Student: The target is a juvenile hormone acid O-methyltransferase-like protein from Zophobas morio.

Target sequence: MRNIFTLLKPGGNLFASVIVDSALFEICDNMTKKQKWPPAMVHFKINPYRGVDKPEAKLRFFLEQAGFDVQFCKFEERTYIFDGFRHFLDFALAIVPVLNVASQNKQVQFVEDFTRETRNADKLSIKKSGGGEKVVMSYSVLVVCASRA

Starting minibinder: GVEVEFKKFKMNGKKMEAITIMEDNPDEIAKAKKKLKRKGELDKIVDTEFNIKDDKFVLIIVVEKEN

Predicted starting complex, target first:
Amino acid sequence: MRNIFTLLKPGGNLFASVIVDSALFEICDNMTKKQKWPPAMVHFKINPYRGVDKPEAKLRFFLEQAGFDVQFCKFEERTYIFDGFRHFLDFALAIVPVLNVASQNKQVQFVEDFTRETRNADKLSIKKSGGGEKVVMSYSVLVVCASRA
Amino acid sequence: GVEVEFKKFKMNGKKMEAITIMEDNPDEIAKAKKKLKRKGELDKIVDTEFNIKDDKFVLIIVVEKEN
């Protein structure tokens, strides 16, 4: 996949965001640690800002080296609340690449293992109440506004 | 708002189509993908990308089209 900067035309303004990390990435990483699931089956594009101490500084430096005037570059922690575990699972299944080509049996195995690994994810919180459950997904983004000189 | 866009292109001599789903909520991403699959638009997915743009969740699905 192309980084977002190859899409910008000369003379244009860049307003962009990049997901740096998420509960989904954490769960998928935990699945690959068990060596049953190869990284390619759950692979998201390599994100050079994940695990970086000051990712907004790294991105700003990269943009300035590429000739951008950076108006702002921020690292933000965010949450999204799913109205039940099924909603979170449906979202994960929509964006995890392995499911596009996996056999039905492999898809069932993925769902079972994924669900098990949600218990071990620090970035996912499952909260139950009398009326149902909520799933709180934590994720982080870089948000940038810049212009090309 | 719900937005699905289609863009055709060629890569390595193969006909490709980029399908962009942009939604306010992750729940709507899943619904939109399921609808596209039912319509036969997602028969041969070769790549996906998920991100955020303008505070919307964005799923880009690249499919290979039959000649």

Tutor: Every structure and outcome here is a prediction, with no measurement behind it.

Student: What does Ala30 to Tyr do in the binder's first helix?

Tutor: Predicted affinity falls. Alanine rests against target Asp90, whereas the mutant has no reliable bound arrangement. The ring may be too bulky there.

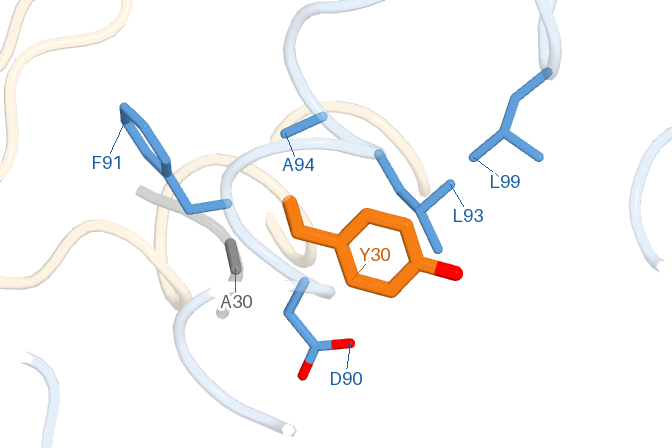
Ala30 to Tyr near target Asp90 and Phe91, with the old side chain gray, the new orange and target residues blue. Each close-up shows one of several predicted models, with close polar atoms joined by dashes; the description keeps to bonds found in a majority of the models.

Student: What about Lys8 to Arg with Pro26 to Leu?

Tutor: That mutant is far inferior by the score, and its placement is uncertain. Lys8 has no lasting target contact, while Pro26 nestles against the target's Tyr80, Phe82 and Phe91. Disturbing that aromatic cluster is the likelier cause.

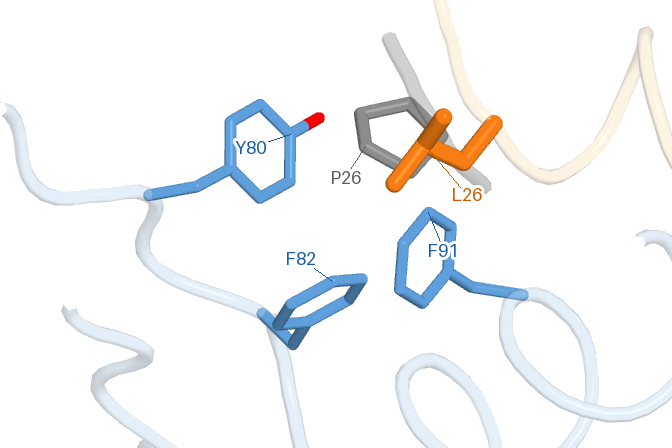
Pro26 to Leu beside target Tyr80, Phe82 and Phe91.

Student: And Asp54 to Lys with Leu59 to Lys?

Tutor: It is predicted to bind much more weakly, with no dependable docking. Loop residue Asp54 only grazes target Phe15, but Leu59, on the fourth strand, meets target Ile95. A charge probably suits that hydrophobic contact poorly.

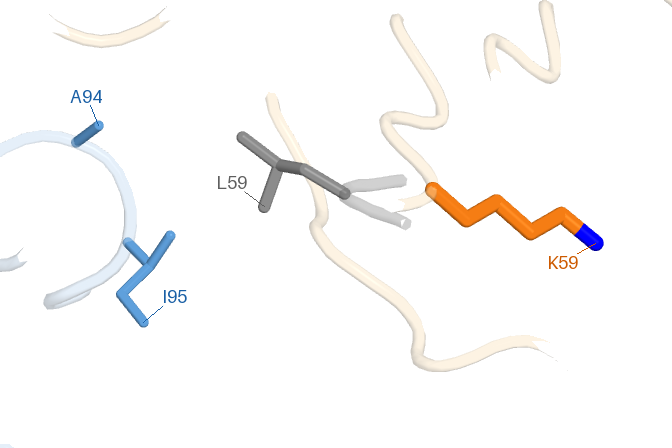
Leu59 to Lys, overlaid on the earlier design's pose, near target Ala94 and Ile95.

Student: How does Phe57 to Trp fare on that strand?

Tutor: Predicted affinity rises, making this the best design so far. Phenylalanine touches target Tyr139, and tryptophan also reaches Phe91 and Met137. The larger ring appears to fill this hydrophobic area better.

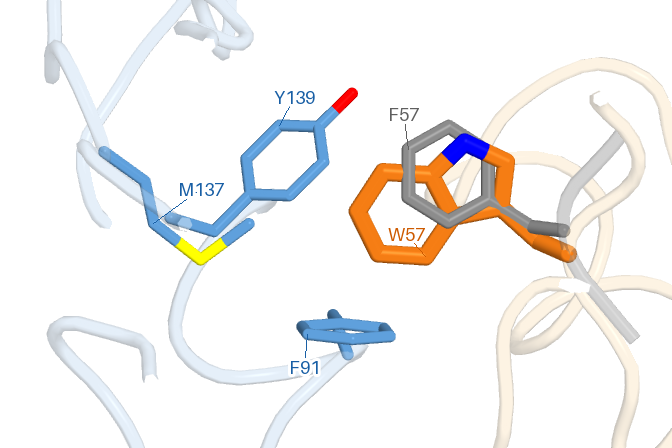
Phe57 to Trp among target Phe91, Met137 and Tyr139.

Student: Suppose we add Asp27 to Gly and Asp47 to Pro?

Tutor: The pair is computed to be highly unfavorable, leaving no trustworthy complex. Asp27 normally hydrogen-bonds to target Tyr80 and His87, and Asp47 pairs with target Arg2. Glycine could loosen the first helix, and proline could distort the third strand.

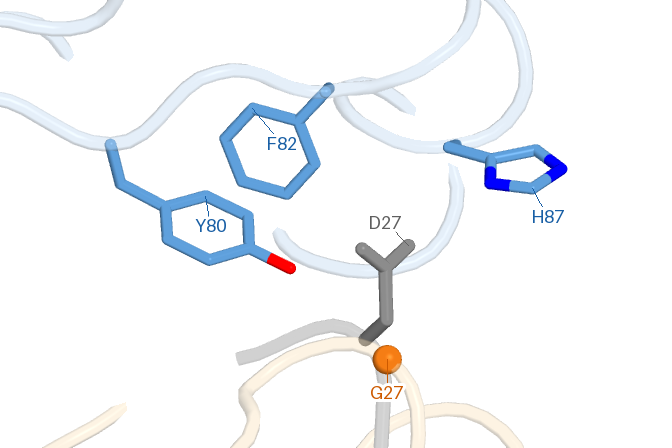
Asp27 to Gly, overlaid on the earlier design's pose, near target Tyr80, Phe82 and His87.

Student: What happens with Val2 to Asn and Lys33 to Val?

Tutor: The mutant is superior by the score, and both substitutions stay. Position 2 has no stable target contact either way. Valine gives up lysine's hydrogen bonds to target Asn100 and the Ala94 backbone but still touches Ala94. Binder Ile29 and Lys34 now meet target Phe91 and Asp90 respectively, while binder Asp55 loses its salt bridge to Arg78. The helix may sit more snugly.

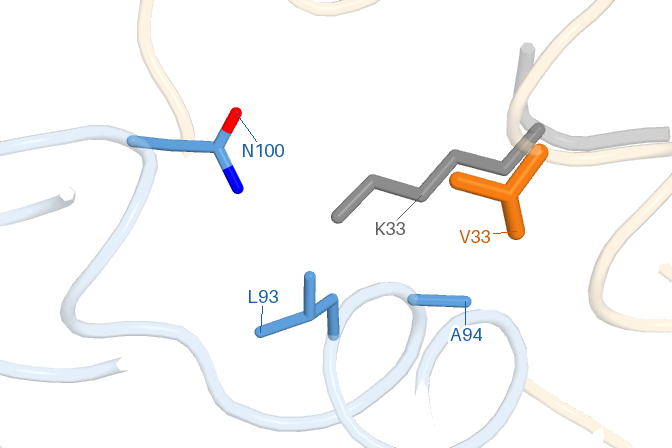
Lys33 to Val near target Leu93, Ala94 and Asn100.

Student: How about Asp27 to Glu with Trp57 to Phe?

Tutor: Predicted affinity drops. Glutamate keeps the hydrogen bonds to target Tyr80 and His87, but phenylalanine retains only Tyr139, losing Ile19 and Phe91. Binder Ile29 also leaves Phe91. The earlier substitution at 57 suggests the smaller ring is responsible.

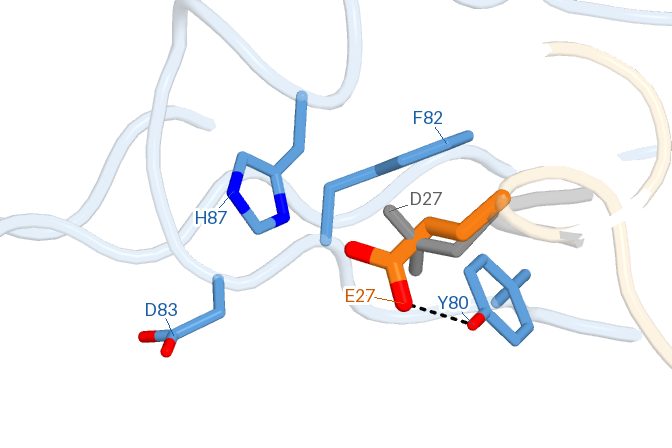
Asp27 to Glu beside target Tyr80, Phe82 and His87.

Student: And Asn51 to Asp with Ile52 to Pro, in the third strand?

Tutor: This mutant is predicted to bind far more weakly. Backbone hydrogen bonds involving target Ile19 and Ser17 persist, but position 51 loses target Val18 and position 52 loses Tyr139. Proline may strain the strand, or the added charge may be unwelcome.

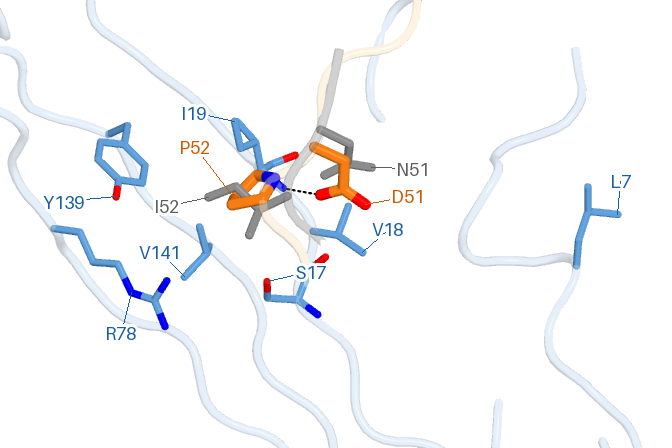
Ile52 to Pro and Asn51 to Asp along target Ser17, Val18 and Ile19.

Student: What of Lys34 to Tyr with Asp47 to Leu?

Tutor: By the score, it is greatly inferior. Tyrosine touches target Asp90 and Ala94 and hydrogen-bonds to the Asp90 backbone, while leucine lies against target Lys45. However, the salt bridges to Asp90 and Lys45 both vanish, which may outweigh those contacts.

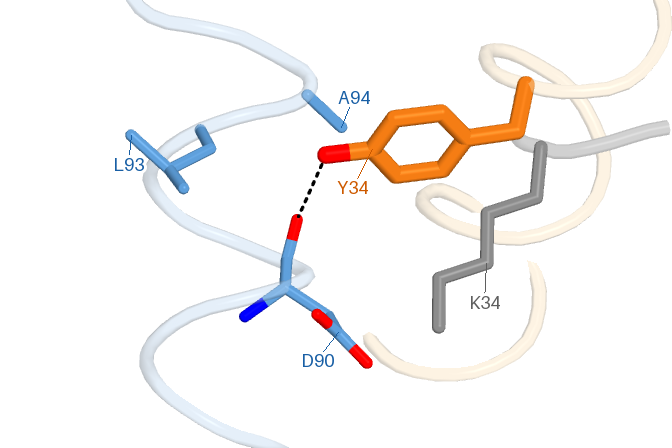
Lys34 to Tyr near target Asp90, Leu93 and Ala94.

Student: What about Lys37 to Ala with Asp47 to Asn?

Tutor: Together they are computed to be unfavorable. Helix residue Lys37 only brushes target Asn100, whereas Asp47 forms a salt bridge with target Lys45. Neither replacement keeps a consistent contact, and the lost charge pairing is a plausible cause.

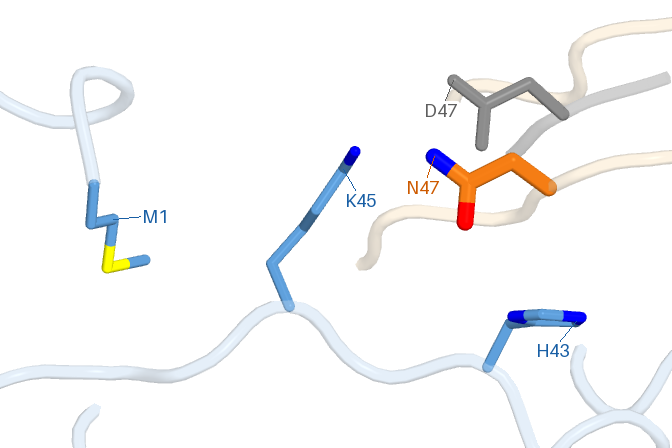
Asp47 to Asn near target Met1, His43 and Lys45.

Student: Suppose Ala30, Ile45, Glu49 and Asn51 all go to Tyr?

Tutor: Predicted affinity falls steeply, and no convincing binding mode emerges. The original residues touch the target at Asp90 and Phe91, Asn100, Met1, and Val18 and Ile19, respectively. Crowding seems likely, though only Tyr30 has been tested alone.

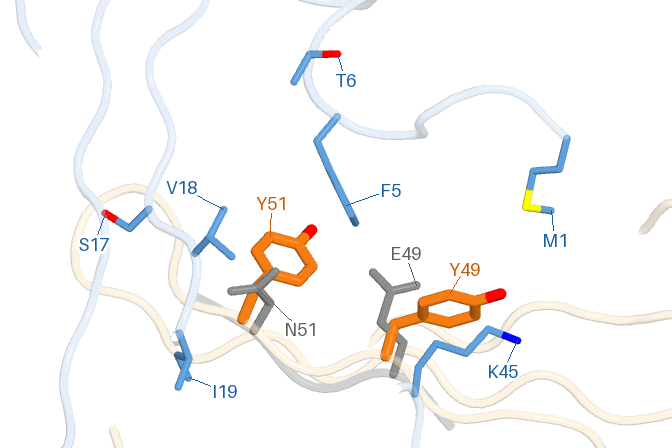
Asn51 to Tyr and Glu49 to Tyr near target Met1, Val18, Ile19 and Lys45.

Student: And Ile52 to Val alone?

Tutor: Predicted affinity is essentially unchanged, so isoleucine stays. Valine keeps the backbone hydrogen bond to target Ser17 and the contact with Ile19 but misses Tyr139, while binder Phe50 gains target Phe44. Losing Tyr139 here therefore seems insufficient to explain the Pro52 mutant.

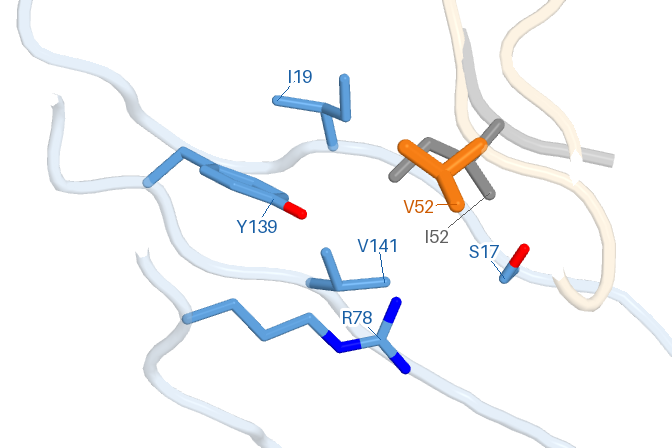
Ile52 to Val near target Ser17, Ile19 and Tyr139.

Student: What comes of Asp27 to Pro, Asp47 to Glu, Thr48 to Val and Leu59 to Val?

Tutor: The mutant is predicted to bind more tightly and becomes the best design so far. Val48 keeps target Pro97, adds Phe44 and forms a backbone hydrogen bond with Lys45. Glu47 leans on Lys45, whose salt bridge passes to binder Glu49, and Val59 still meets target Ile95. Pro27 touches target Tyr80 without aspartate's hydrogen bonds, and the helix loses some packing against Asp90. Better strand pairing may compensate, but no substitution can be credited individually.

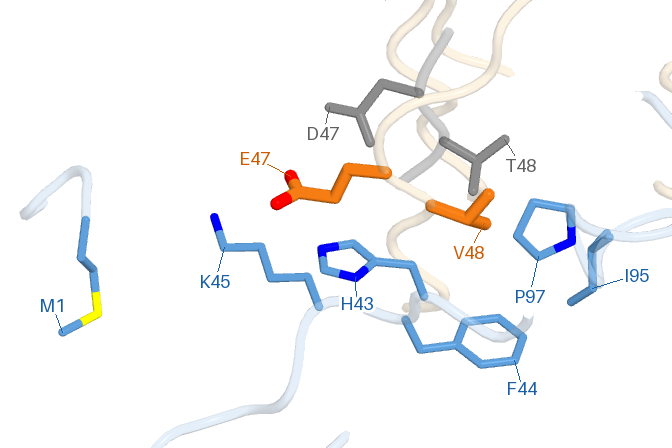
Thr48 to Val and Asp47 to Glu near target Phe44, Lys45 and Pro97.

Student: How about Met11 to Lys with Phe50 to Leu?

Tutor: This is computed to be favorable, and both carry forward. Position 11, on the first strand, has no regular target contact before or after. Leu50 keeps target Ile19 and Ile95 but relinquishes Leu24, Phe25, Phe44 and Phe91, while binder Trp57 gains Ile19. These contacts do not readily explain the improvement.

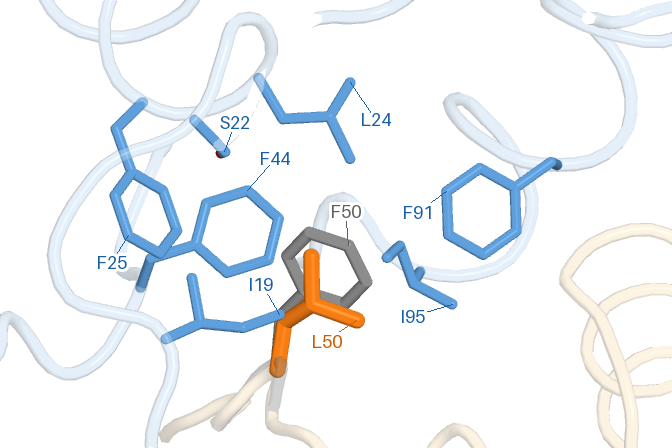
Phe50 to Leu among target Ile19, Phe44, Phe91 and Ile95.

Student: What does Ile60 to Thr do?

Tutor: It ranks about level by the score and is not kept. Neither side chain at this fourth-strand position engages the target steadily. Binder Leu50 gains target Phe91, and binder Glu49 loses its salt bridge to Lys45, with little net effect.

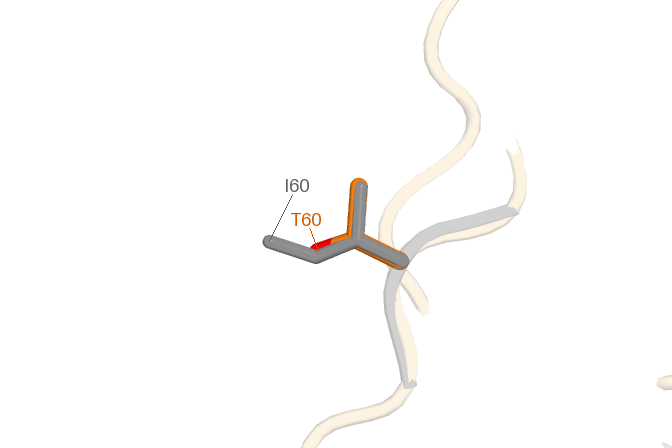
Ile60 to Thr, with no target residue close enough to draw.

Student: And Val48 to Leu with Val59 to Ile?

Tutor: Predicted affinity declines. Position 48 keeps its backbone hydrogen bonds to target His43 and Lys45 and its contacts with Phe44 and Pro97, and position 59 still meets Ile95. Target Ala94 switches from binder Val33 to Lys34. The larger side chains may nudge the helix, but the contacts leave the cause unclear.

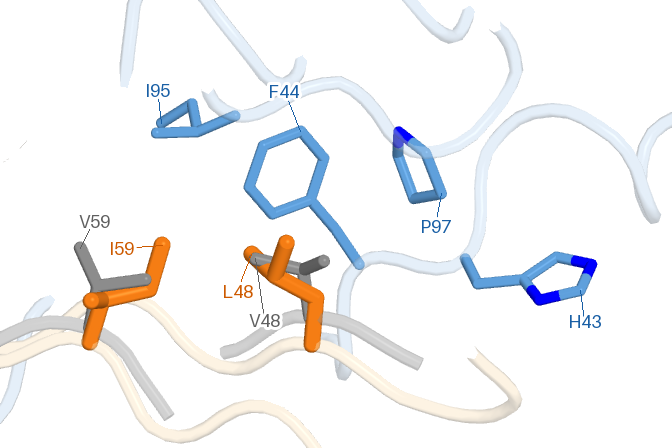
Val48 to Leu and Val59 to Ile near target His43, Phe44, Ile95 and Pro97.

Student: Which design is best overall?

Tutor: The one that adds Lys11 and Leu50 to Asn2, Pro27, Val33, Glu47, Val48, Trp57 and Val59. It is far superior to the start by the score, and its interface is confidently modelled.

Final sequence: GNEVEFKKFKKNGKKMEAITIMEDNPPEIAKAVKKLKRKGELDKIVEVELNIKDDKWVVIIVVEKEN

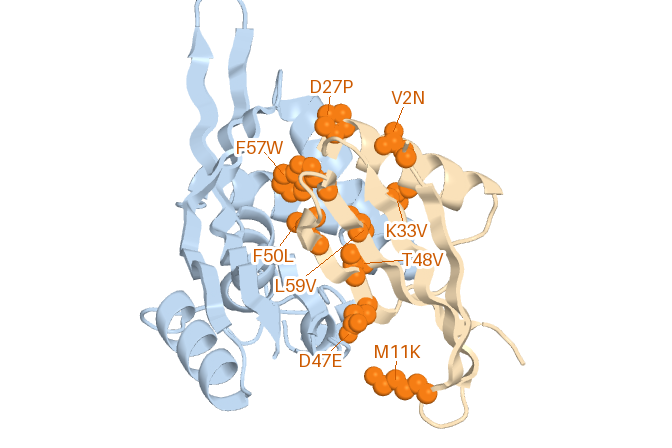
The final complex, with the target pale blue, the binder pale orange and side chains differing from the start as orange spheres.

Student: So what does this target want from a binder?

Tutor: The predictions favor a strand that hydrogen-bonds to the target's backbone, at His43 and Lys45 through binder Val48, and at Ile19 and Ser17 through Asn51 and Ile52. They favor modest hydrophobic side chains at binder positions 48, 50, 52 and 59, covering target Phe44, Pro97, Ile19 and Ile95. Tryptophan at 57, reaching target Met137 and Tyr139, is the one gain traced to a single substitution.

On the helix, they favor compact residues: Pro26 and Pro27 by target Tyr80, Ala30 by Phe91 and Val33 by Ala94. Lys34 complements target Asp90, and acidic residues at 47 and 49 suit target Lys45, though individual salt bridges can be dispensable.

They disfavor tyrosine at 30 and, less certainly because the substitutions came in groups, leucine at 26, glycine at 27, lysine at 59, proline in the third strand and neutral residues at 47.